Nanobody Variants Against a DUF4873 Domain-Containing Protein

The target is a DUF4873 domain-containing protein. The site is a surface of beta strands and neighbouring loops, where hydrophobic and charged side chains lie close together.

Target sequence: MEDDGYDGPAVVIVGEERFATRARLLGQFQPLDGRYRWYGRLAADEALTRLVGDRGAAVILRTEEGFAEGRIGEPDLWNRYRIEGESAPPFHVPFGVEDVEPADDH

The binder is a 119-residue nanobody (VHH) that starts as: EVQLVESGGGLVQPGRSLTLSCAASGFAVSRYFIGWYRQAPGKQRELVAAIFGKRTYYADSVKGRFTISRDNAKNSIYLQMNSLRPEDTALYYCARENPLLSPDANPVWGQGTQVTVSS

Predicted complex (target, then binder):
Amino acid sequence: MEDDGYDGPAVVIVGEERFATRARLLGQFQPLDGRYRWYGRLAADEALTRLVGDRGAAVILRTEEGFAEGRIGEPDLWNRYRIEGESAPPFHVPFGVEDVEPADDH
Amino acid sequence: EVQLVESGGGLVQPGRSLTLSCAASGFAVSRYFIGWYRQAPGKQRELVAAIFGKRTYYADSVKGRFTISRDNAKNSIYLQMNSLRPEDTALYYCARENPLLSPDANPVWGQGTQVTVSS
Repeated sequence: MEDDGYDGPAVVIVGEERFATRARLLGQFQPLDGRYRWYGRLAADEALTRLVGDRGAAVILRTEEGFAEGRIGEPDLWNRYRIEGESAPPFHVPFGVEDVEPADDH
Repeated sequence: EVQLVESGGGLVQPGRSLTLSCAASGFAVSRYFIGWYRQAPGKQRELVAAIFGKRTYYADSVKGRFTISRDNAKNSIYLQMNSLRPEDTALYYCARENPLLSPDANPVWGQGTQVTVSS
């Protein structure tokens, strides 16, 4: 996973709020629909869970390597959110995935 | 002394356009995540557009109407706002996010520039 991933510090931006955390992210090209998808897990953060709860939210995830819009859903029992997104990931990839359009722009 | 100074706000009719400017000093705009935020009366401040490196972000409410850009030679960030609606009425701020490992999570804010969309 060395080529398409990130494991390091991150900041989650939700509205006006910012949460320093760590993110462990993976990504891969999806051959069937021609899109790059990325996903992972945010470290436990009680304040983020208090704000978002089980409803989910669109967020901006900043890393040392970039930023991207992603979506978080329900936290696990340890207050860790899964996060996912499409196309330009918030980390560097060896190929120019920044040129791939977001999947949901009908 | 890091500073951000917004300009370009005003009173405009619905459907018209404005360009906001954010002049930065004390840092290079090319090296930081810079966002445009807006705060309507009685509401929380929300991110409407952002730029870092070659990547941009737009909130759904402004996608297709607003464009963020950067001029490194003028050390400035711009927000082109087209097809303005009354709901775009707000105080618009630019902000520089601190580096990821900074102990201070608060961005550096400008003073804001008022945009009012009314007939």

Computation alone, with no measurement, supplies the structures and decides whether a change strengthens, weakens or maintains binding. Numbering is sequential along each chain and follows no antibody scheme. Each trial alters the running best, at first the starting design, and its changes carry forward only if it ranks higher.

1. Were the binder to carry A28->T and R55->K, how would it fare against the running best? Prediction: Likely on par, so neither change is kept. Position 28, in CDR1, makes no lasting contact either way. In CDR2, R55 rests against target F67 and hydrogen-bonds to the backbone of target F67 and P89. Lysine preserves these contacts and also reaches the backbone of target A88, suggesting that either long, positive donor can serve.

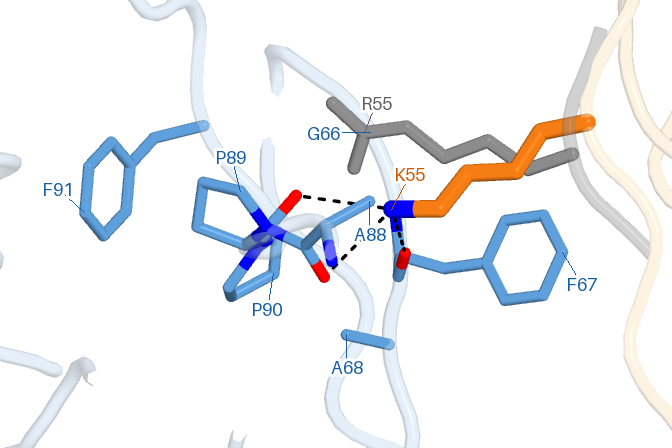
R55->K is shown near target F67, A88 and P89, with the old side chain gray, the new one orange and target residues blue. Throughout, dashed lines are the polar contacts of just the one model drawn; the text follows the consensus of the predictions, so the two can differ.

2. Is L100->D a help, a hindrance or neither for binding the target? Prediction: A major hindrance. L100, in CDR3, nestles among target P9, A10, V11, R62, T63 and E64, whereas the aspartate variant cannot be placed reliably. A short, charged side chain is probably costly to bury in this partly hydrophobic patch, especially beside the acidic E64.

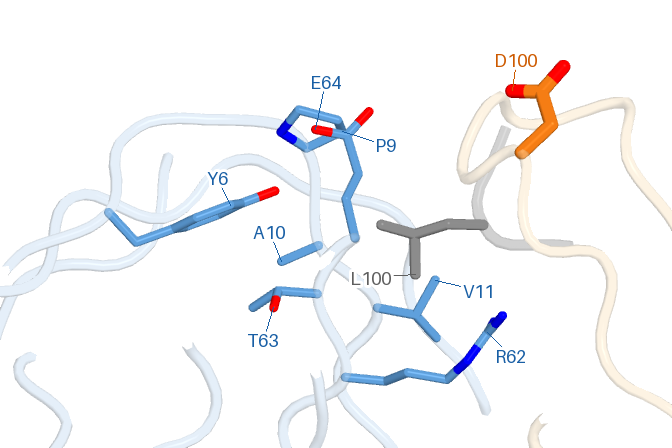
L100->D is shown with target P9, V11, R62 and E64.

3. After L100->R, is the binder expected to bind more or less avidly? Prediction: Less avidly. Arginine loses the leucine's packing and forms no stable contact of its own. The binder's neighbouring L101 picks up target V11, R62 and T63, but this apparently does not make up for the loss.

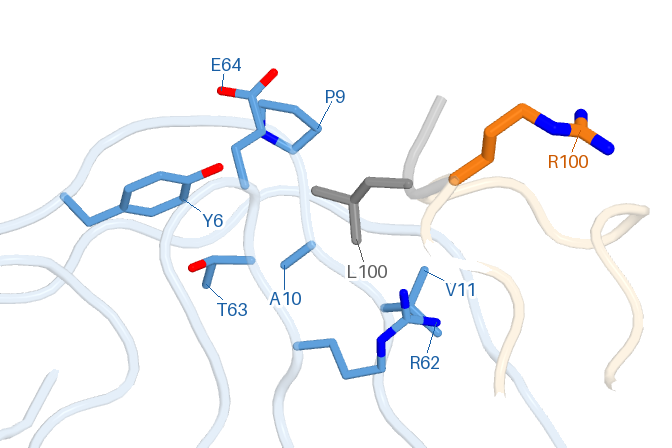
L100->R appears beside target V11, R62 and T63.

4. With F33->Q, how would the binder compare with the running best? Prediction: Likely far worse. F33, in CDR1, lies against target I13, I60, R62 and F67, a largely hydrophobic stretch of the strands. With glutamine, no dependable binding arrangement emerges, plausibly because a polar amide cannot replace a broad, nonpolar ring.

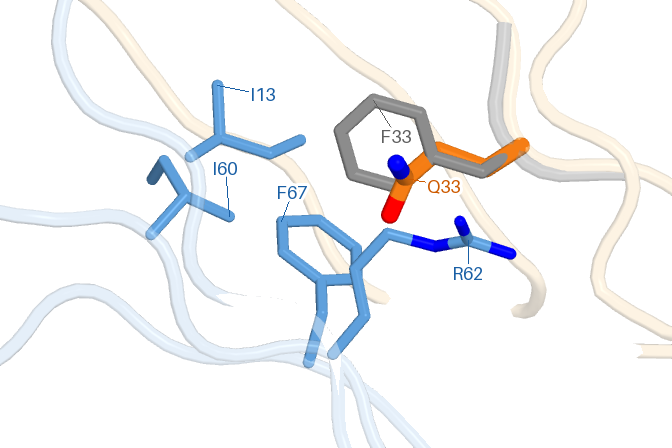
F33->Q is laid onto the earlier design's pose, near target I13, I60, R62 and F67.

5. What is the verdict on F33->V: help, hindrance or neither? Prediction: A severe hindrance. The ring's contacts with target I13, I60, R62 and F67 again give way to an uncertain complex. Hydrophobic character alone seems insufficient, as valine is probably too short to span these residues.

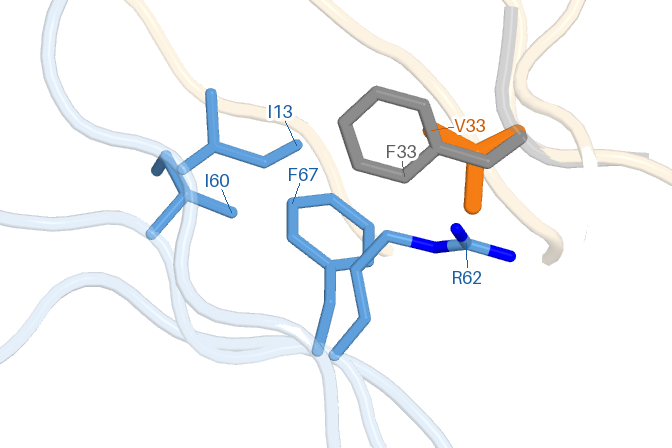
F33->V is overlaid on the earlier pose, among target I13, I60, R62 and F67.

6. After F52->E and P103->S, should the binder hold the target more or less tightly? Prediction: More tightly, it seems, and both changes enter the running best. In CDR2, F52 touches target G66 and F67, while glutamate touches only F67. Position 103, in CDR3, has no steady partner before or after, and binder R45 loses its backbone hydrogen bond to target E16. These contacts do not explain the gain, and neither change can be credited alone.

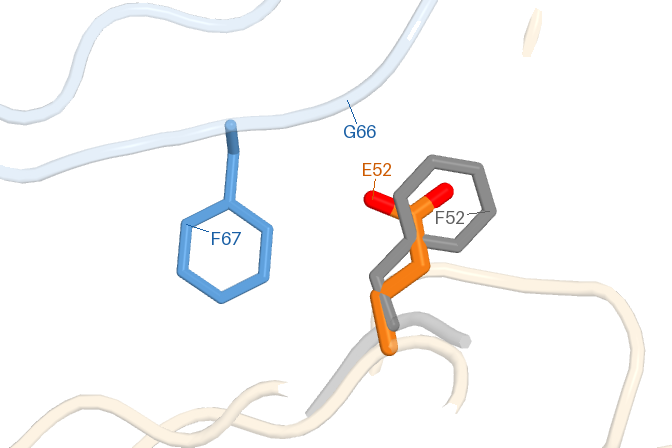
F52->E is shown next to target G66 and F67.

7. Were the binder to carry R55->V and Y57->R, how would it fare? Prediction: Likely far worse than the running best. In CDR2, R55 hydrogen-bonds to the target backbone and leans on target F67 and A88, while Y57 covers target I60, F67 and E69. The variant has no trustworthy placement. Valine cannot donate side-chain hydrogen bonds and arginine lacks the aromatic ring, so either change, or both, could be responsible.

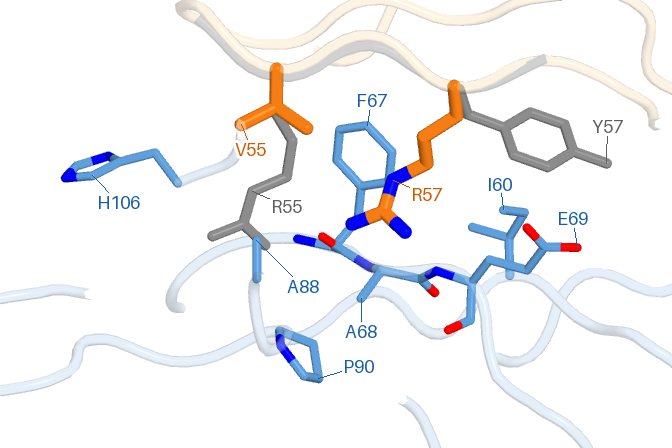
R55->V and Y57->R are laid onto the earlier pose, with target I60, F67, E69 and A88.

8. Do F33->Y and P107->Y together help binding, hinder it or do neither? Prediction: They hinder it greatly. Beforehand, F33 sits on the patch around target I60 and F67, and P107, in CDR3, meets target R18. Afterwards, the binder's position is uncertain. A buried hydroxyl at 33 or extra bulk at 107 might be the cause, but the trial cannot separate them.

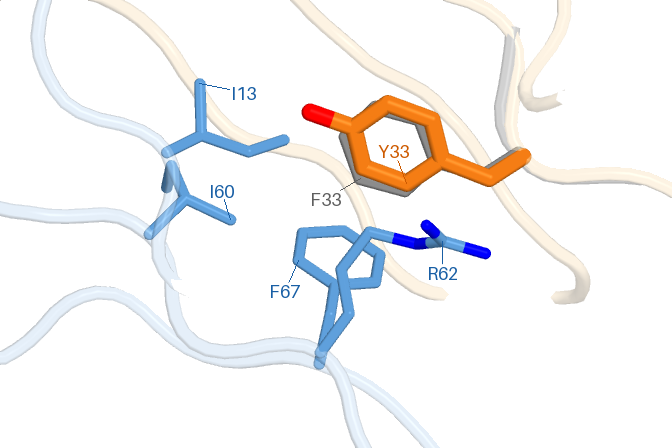
F33->Y is superimposed on the earlier pose, beside target I13, I60, R62 and F67.

9. After E52->W and R55->Y, is binding expected to be stronger or weaker? Prediction: Much weaker. Both original CDR2 residues touch target F67, and R55 also hydrogen-bonds to the backbone of target F67 and P89. The variant finds no convincing fit. Two bulky rings may crowd this edge of the site, and tyrosine may be unable to reproduce the arginine's bonds.

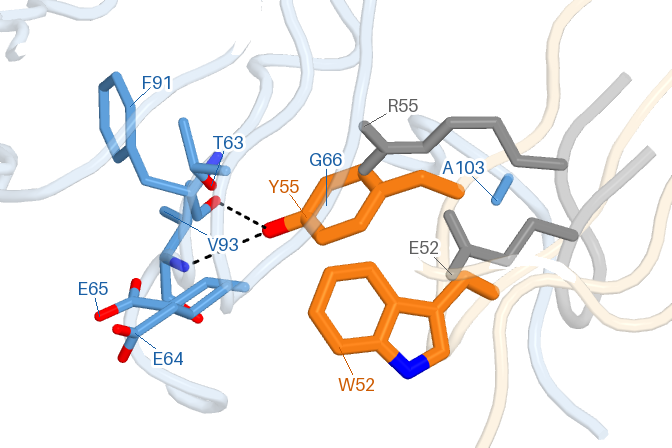
E52->W and R55->Y are shown with target E64, E65, G66 and F91.

10. How would a binder with L100->V stand against the running best? Prediction: Likely level with it, so leucine stays. In the model of this running best, L100 lacks the steady contacts it has in the starting design, and valine makes none either. The swap preserves a branched, nonpolar side chain, which may be why it is tolerated.

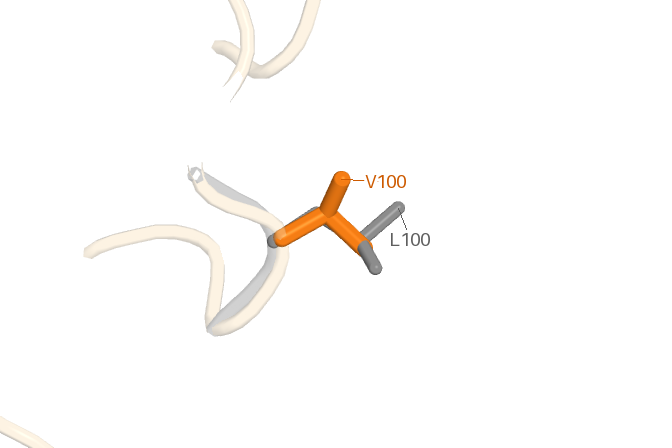
L100->V is shown with no target residue close enough to draw.

11. Would you call S102->N a help, a hindrance or neither? Prediction: Neither, really, and it is not kept. S102, in CDR3, has no stable contact, and asparagine only grazes target A20. Binder E97 meanwhile stops packing against target R62, with no evident net effect.

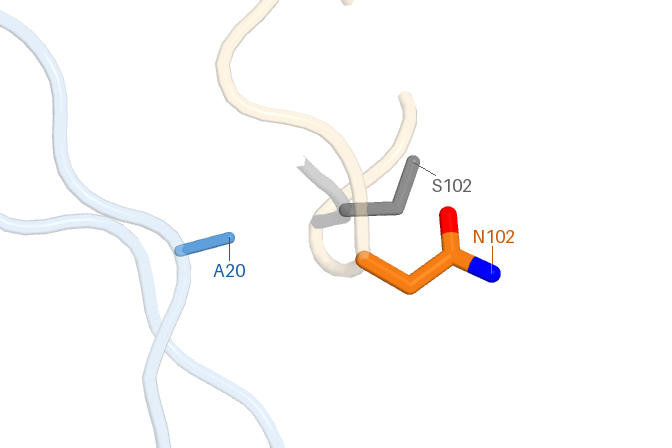
S102->N appears beside target A20.

12. After S103->M, should the binder bind more or less avidly? Prediction: Apparently neither, so serine remains. Neither side chain engages the target from this CDR3 position, and methionine's added hydrophobic surface presumably has nothing to cover.

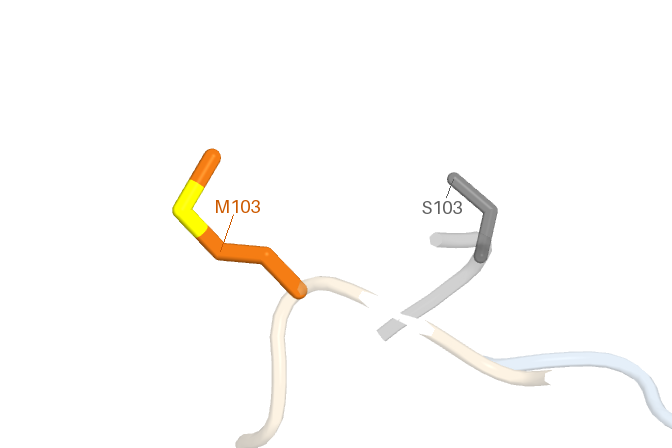
S103->M is shown with the old binder laid onto the new pose and no target residue near enough to draw.

13. Were the binder to carry N98->G, how would it fare? Prediction: Likely worse than the running best. This CDR3 residue hydrogen-bonds through the backbone to target R62, and glycine retains that bond. Elsewhere, binder R55 loses its packing against target A88. Glycine may make the loop too flexible, although the local contacts do not establish this.

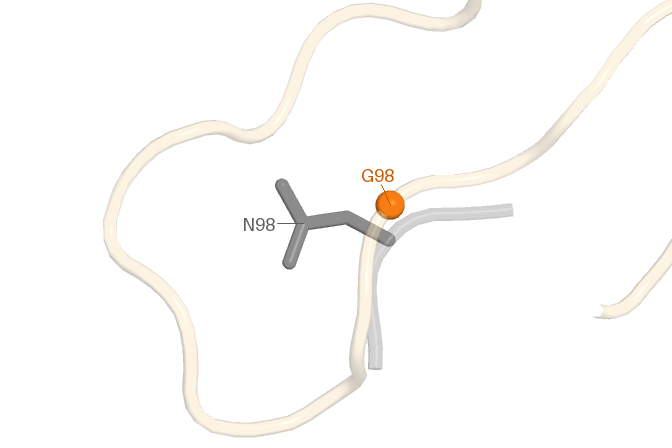
N98->G is shown without target residues, none being close enough.

14. And the verdict on N98->Q: help, hindrance or neither? Prediction: A help, and Q98 joins E52 and S103 in the running best. The backbone hydrogen bond to target R62 persists, while binder E97 loses packing against target R18 and R62. No new contact accounts for the gain. Taken with the glycine result, it suggests that this side chain influences how CDR3 is held.

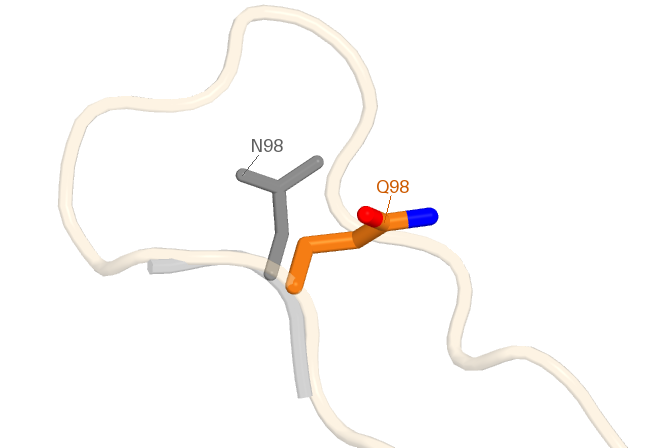
N98->Q is shown with no target residue within drawing range.

15. After L100->F, is the binder expected to grip more or less firmly? Prediction: Less firmly. In the current running best, L100 again lies among target P9, A10, V11, R62, T63 and E64, and phenylalanine meets the same residues. However, binder D60 now comes close to target E69, pairing like charges. That repulsion, or a poorer fit of the rigid ring, may explain the decline.

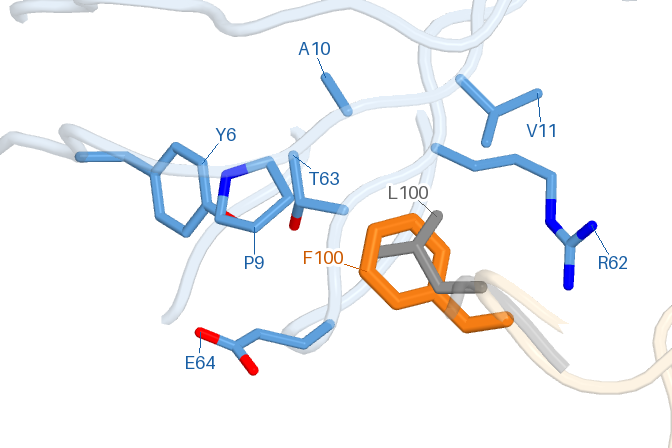
L100->F is shown among target P9, V11, R62 and E64.

16. With K54->R and L101->N, how would the binder compare with the running best? Prediction: Likely about equal, and neither change carries forward. K54, in CDR2, touches target D99, and L101, in CDR3, touches target P9. Neither replacement holds a steady contact, which suggests that these two interactions contribute little.

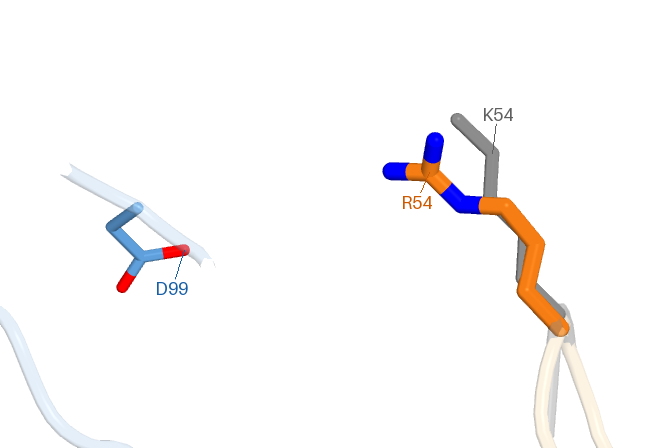
K54->R appears near target D99.

17. Does Y57->V help, hinder or make no difference? Prediction: It hinders. Valine still reaches target I60 and F67 but gives up the tyrosine's contact with target E69. That glutamate now forms a salt bridge with binder K63 and also lies near the like-charged binder D60. The new bridge apparently cannot offset the smaller packing surface and the possible repulsion.

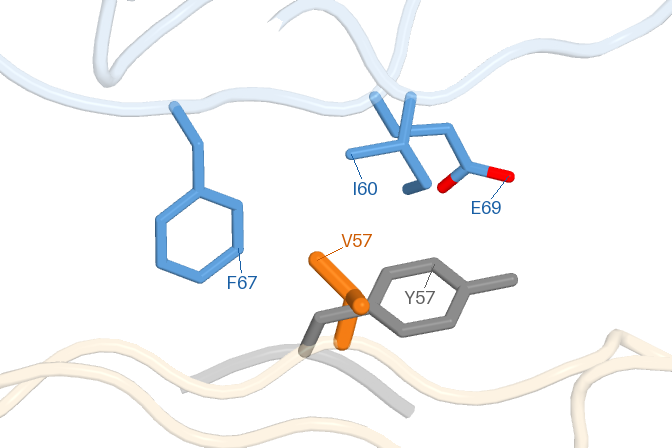
Y57->V is shown with target I60, F67 and E69.

18. After E52->N and L101->T, should binding be more or less avid? Prediction: Less avid, it seems. Asparagine keeps the glutamate's contact with target F67, while threonine loses the leucine's contact with target P9. The binder also shifts on the target, and its D60 approaches target E69. Since losing the P9 contact is tolerated in trial 16, suspicion leans toward position 52, but neither change is tested alone.

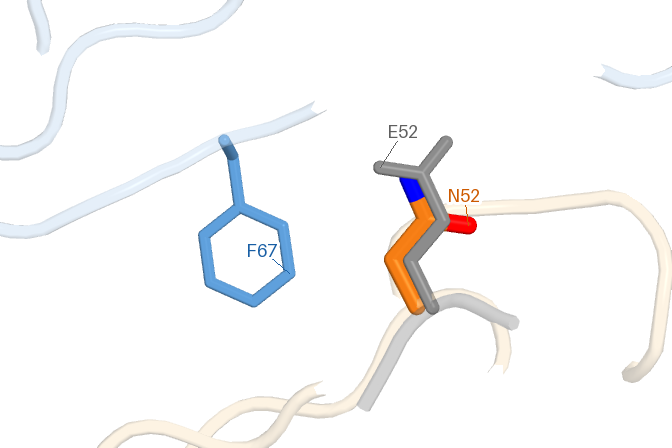
E52->N is shown beside target F67.

19. Were the binder to carry A105->L, how would it fare? Prediction: Likely better than the running best, and the change is kept. A105, in CDR3, only brushes target R18, whereas leucine settles against target V11, R18 and A20. The longer side chain probably fills space that alanine leaves open, covering two nonpolar residues and the hydrocarbon part of the arginine.

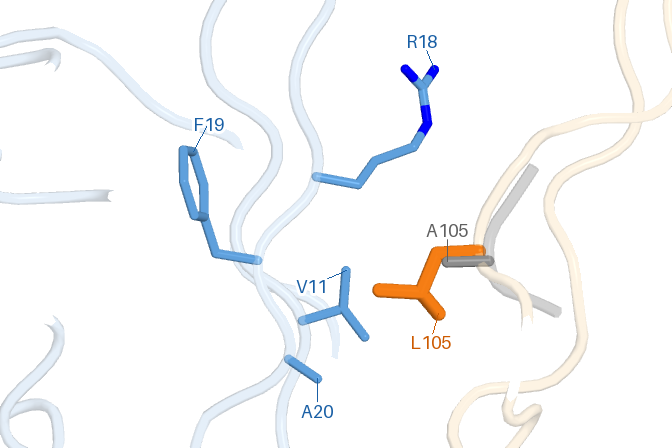
A105->L is shown with target V11, R18, F19 and A20.

The best design overall comes from trial 19 and carries F52->E, N98->Q, P103->S and A105->L. It is predicted to bind far better than the starting design, and its interface is modelled with confidence.

Final sequence: EVQLVESGGGLVQPGRSLTLSCAASGFAVSRYFIGWYRQAPGKQRELVAAIEGKRTYYADSVKGRFTISRDNAKNSIYLQMNSLRPEDTALYYCAREQPLLSSDLNPVWGQGTQVTVSS

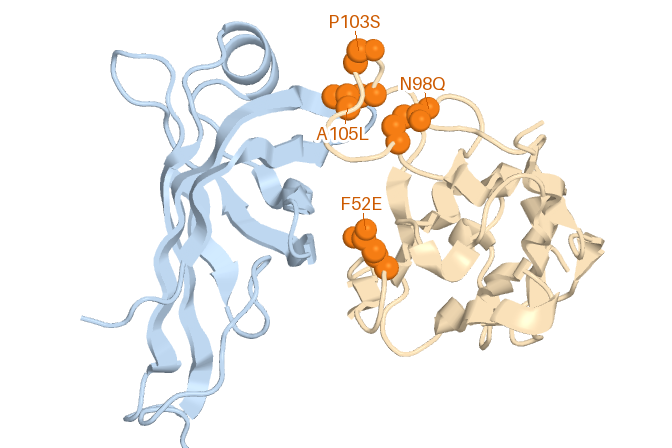
The whole final complex is shown with the target pale blue, the binder pale orange and the side chains that differ from the start as orange spheres.

The predictions favor a binder that covers the strand surface around target I60 and F67 with aromatic rings, namely phenylalanine at binder position 33 and tyrosine at 57. Beside them, position 55 suits a long, positive hydrogen-bond donor, arginine or lysine, that reaches the target backbone. In CDR3, they favor aliphatic side chains: leucine or valine at 100, and leucine at 105 against target V11, R18 and A20.

Polar contacts surround this packing. Binder Y37 and E97 engage target R18, and binder R45 meets target E16, although no trial varies these positions. Glutamine is the preferred residue of those tried at 98, and E52 and S103 are favored as a pair, in both cases for reasons the contacts leave open. Binder positions 28, 54, 101, 102 and 103 appear to allow some variety.

The predictions weigh against shrinking the rings at 33 or 57, placing a charge or a phenylalanine at 100, and putting glycine at 98. Removing the positive donor at 55 also looks risky, though it is tested only alongside other changes, as does any arrangement that brings binder D60 close to target E69.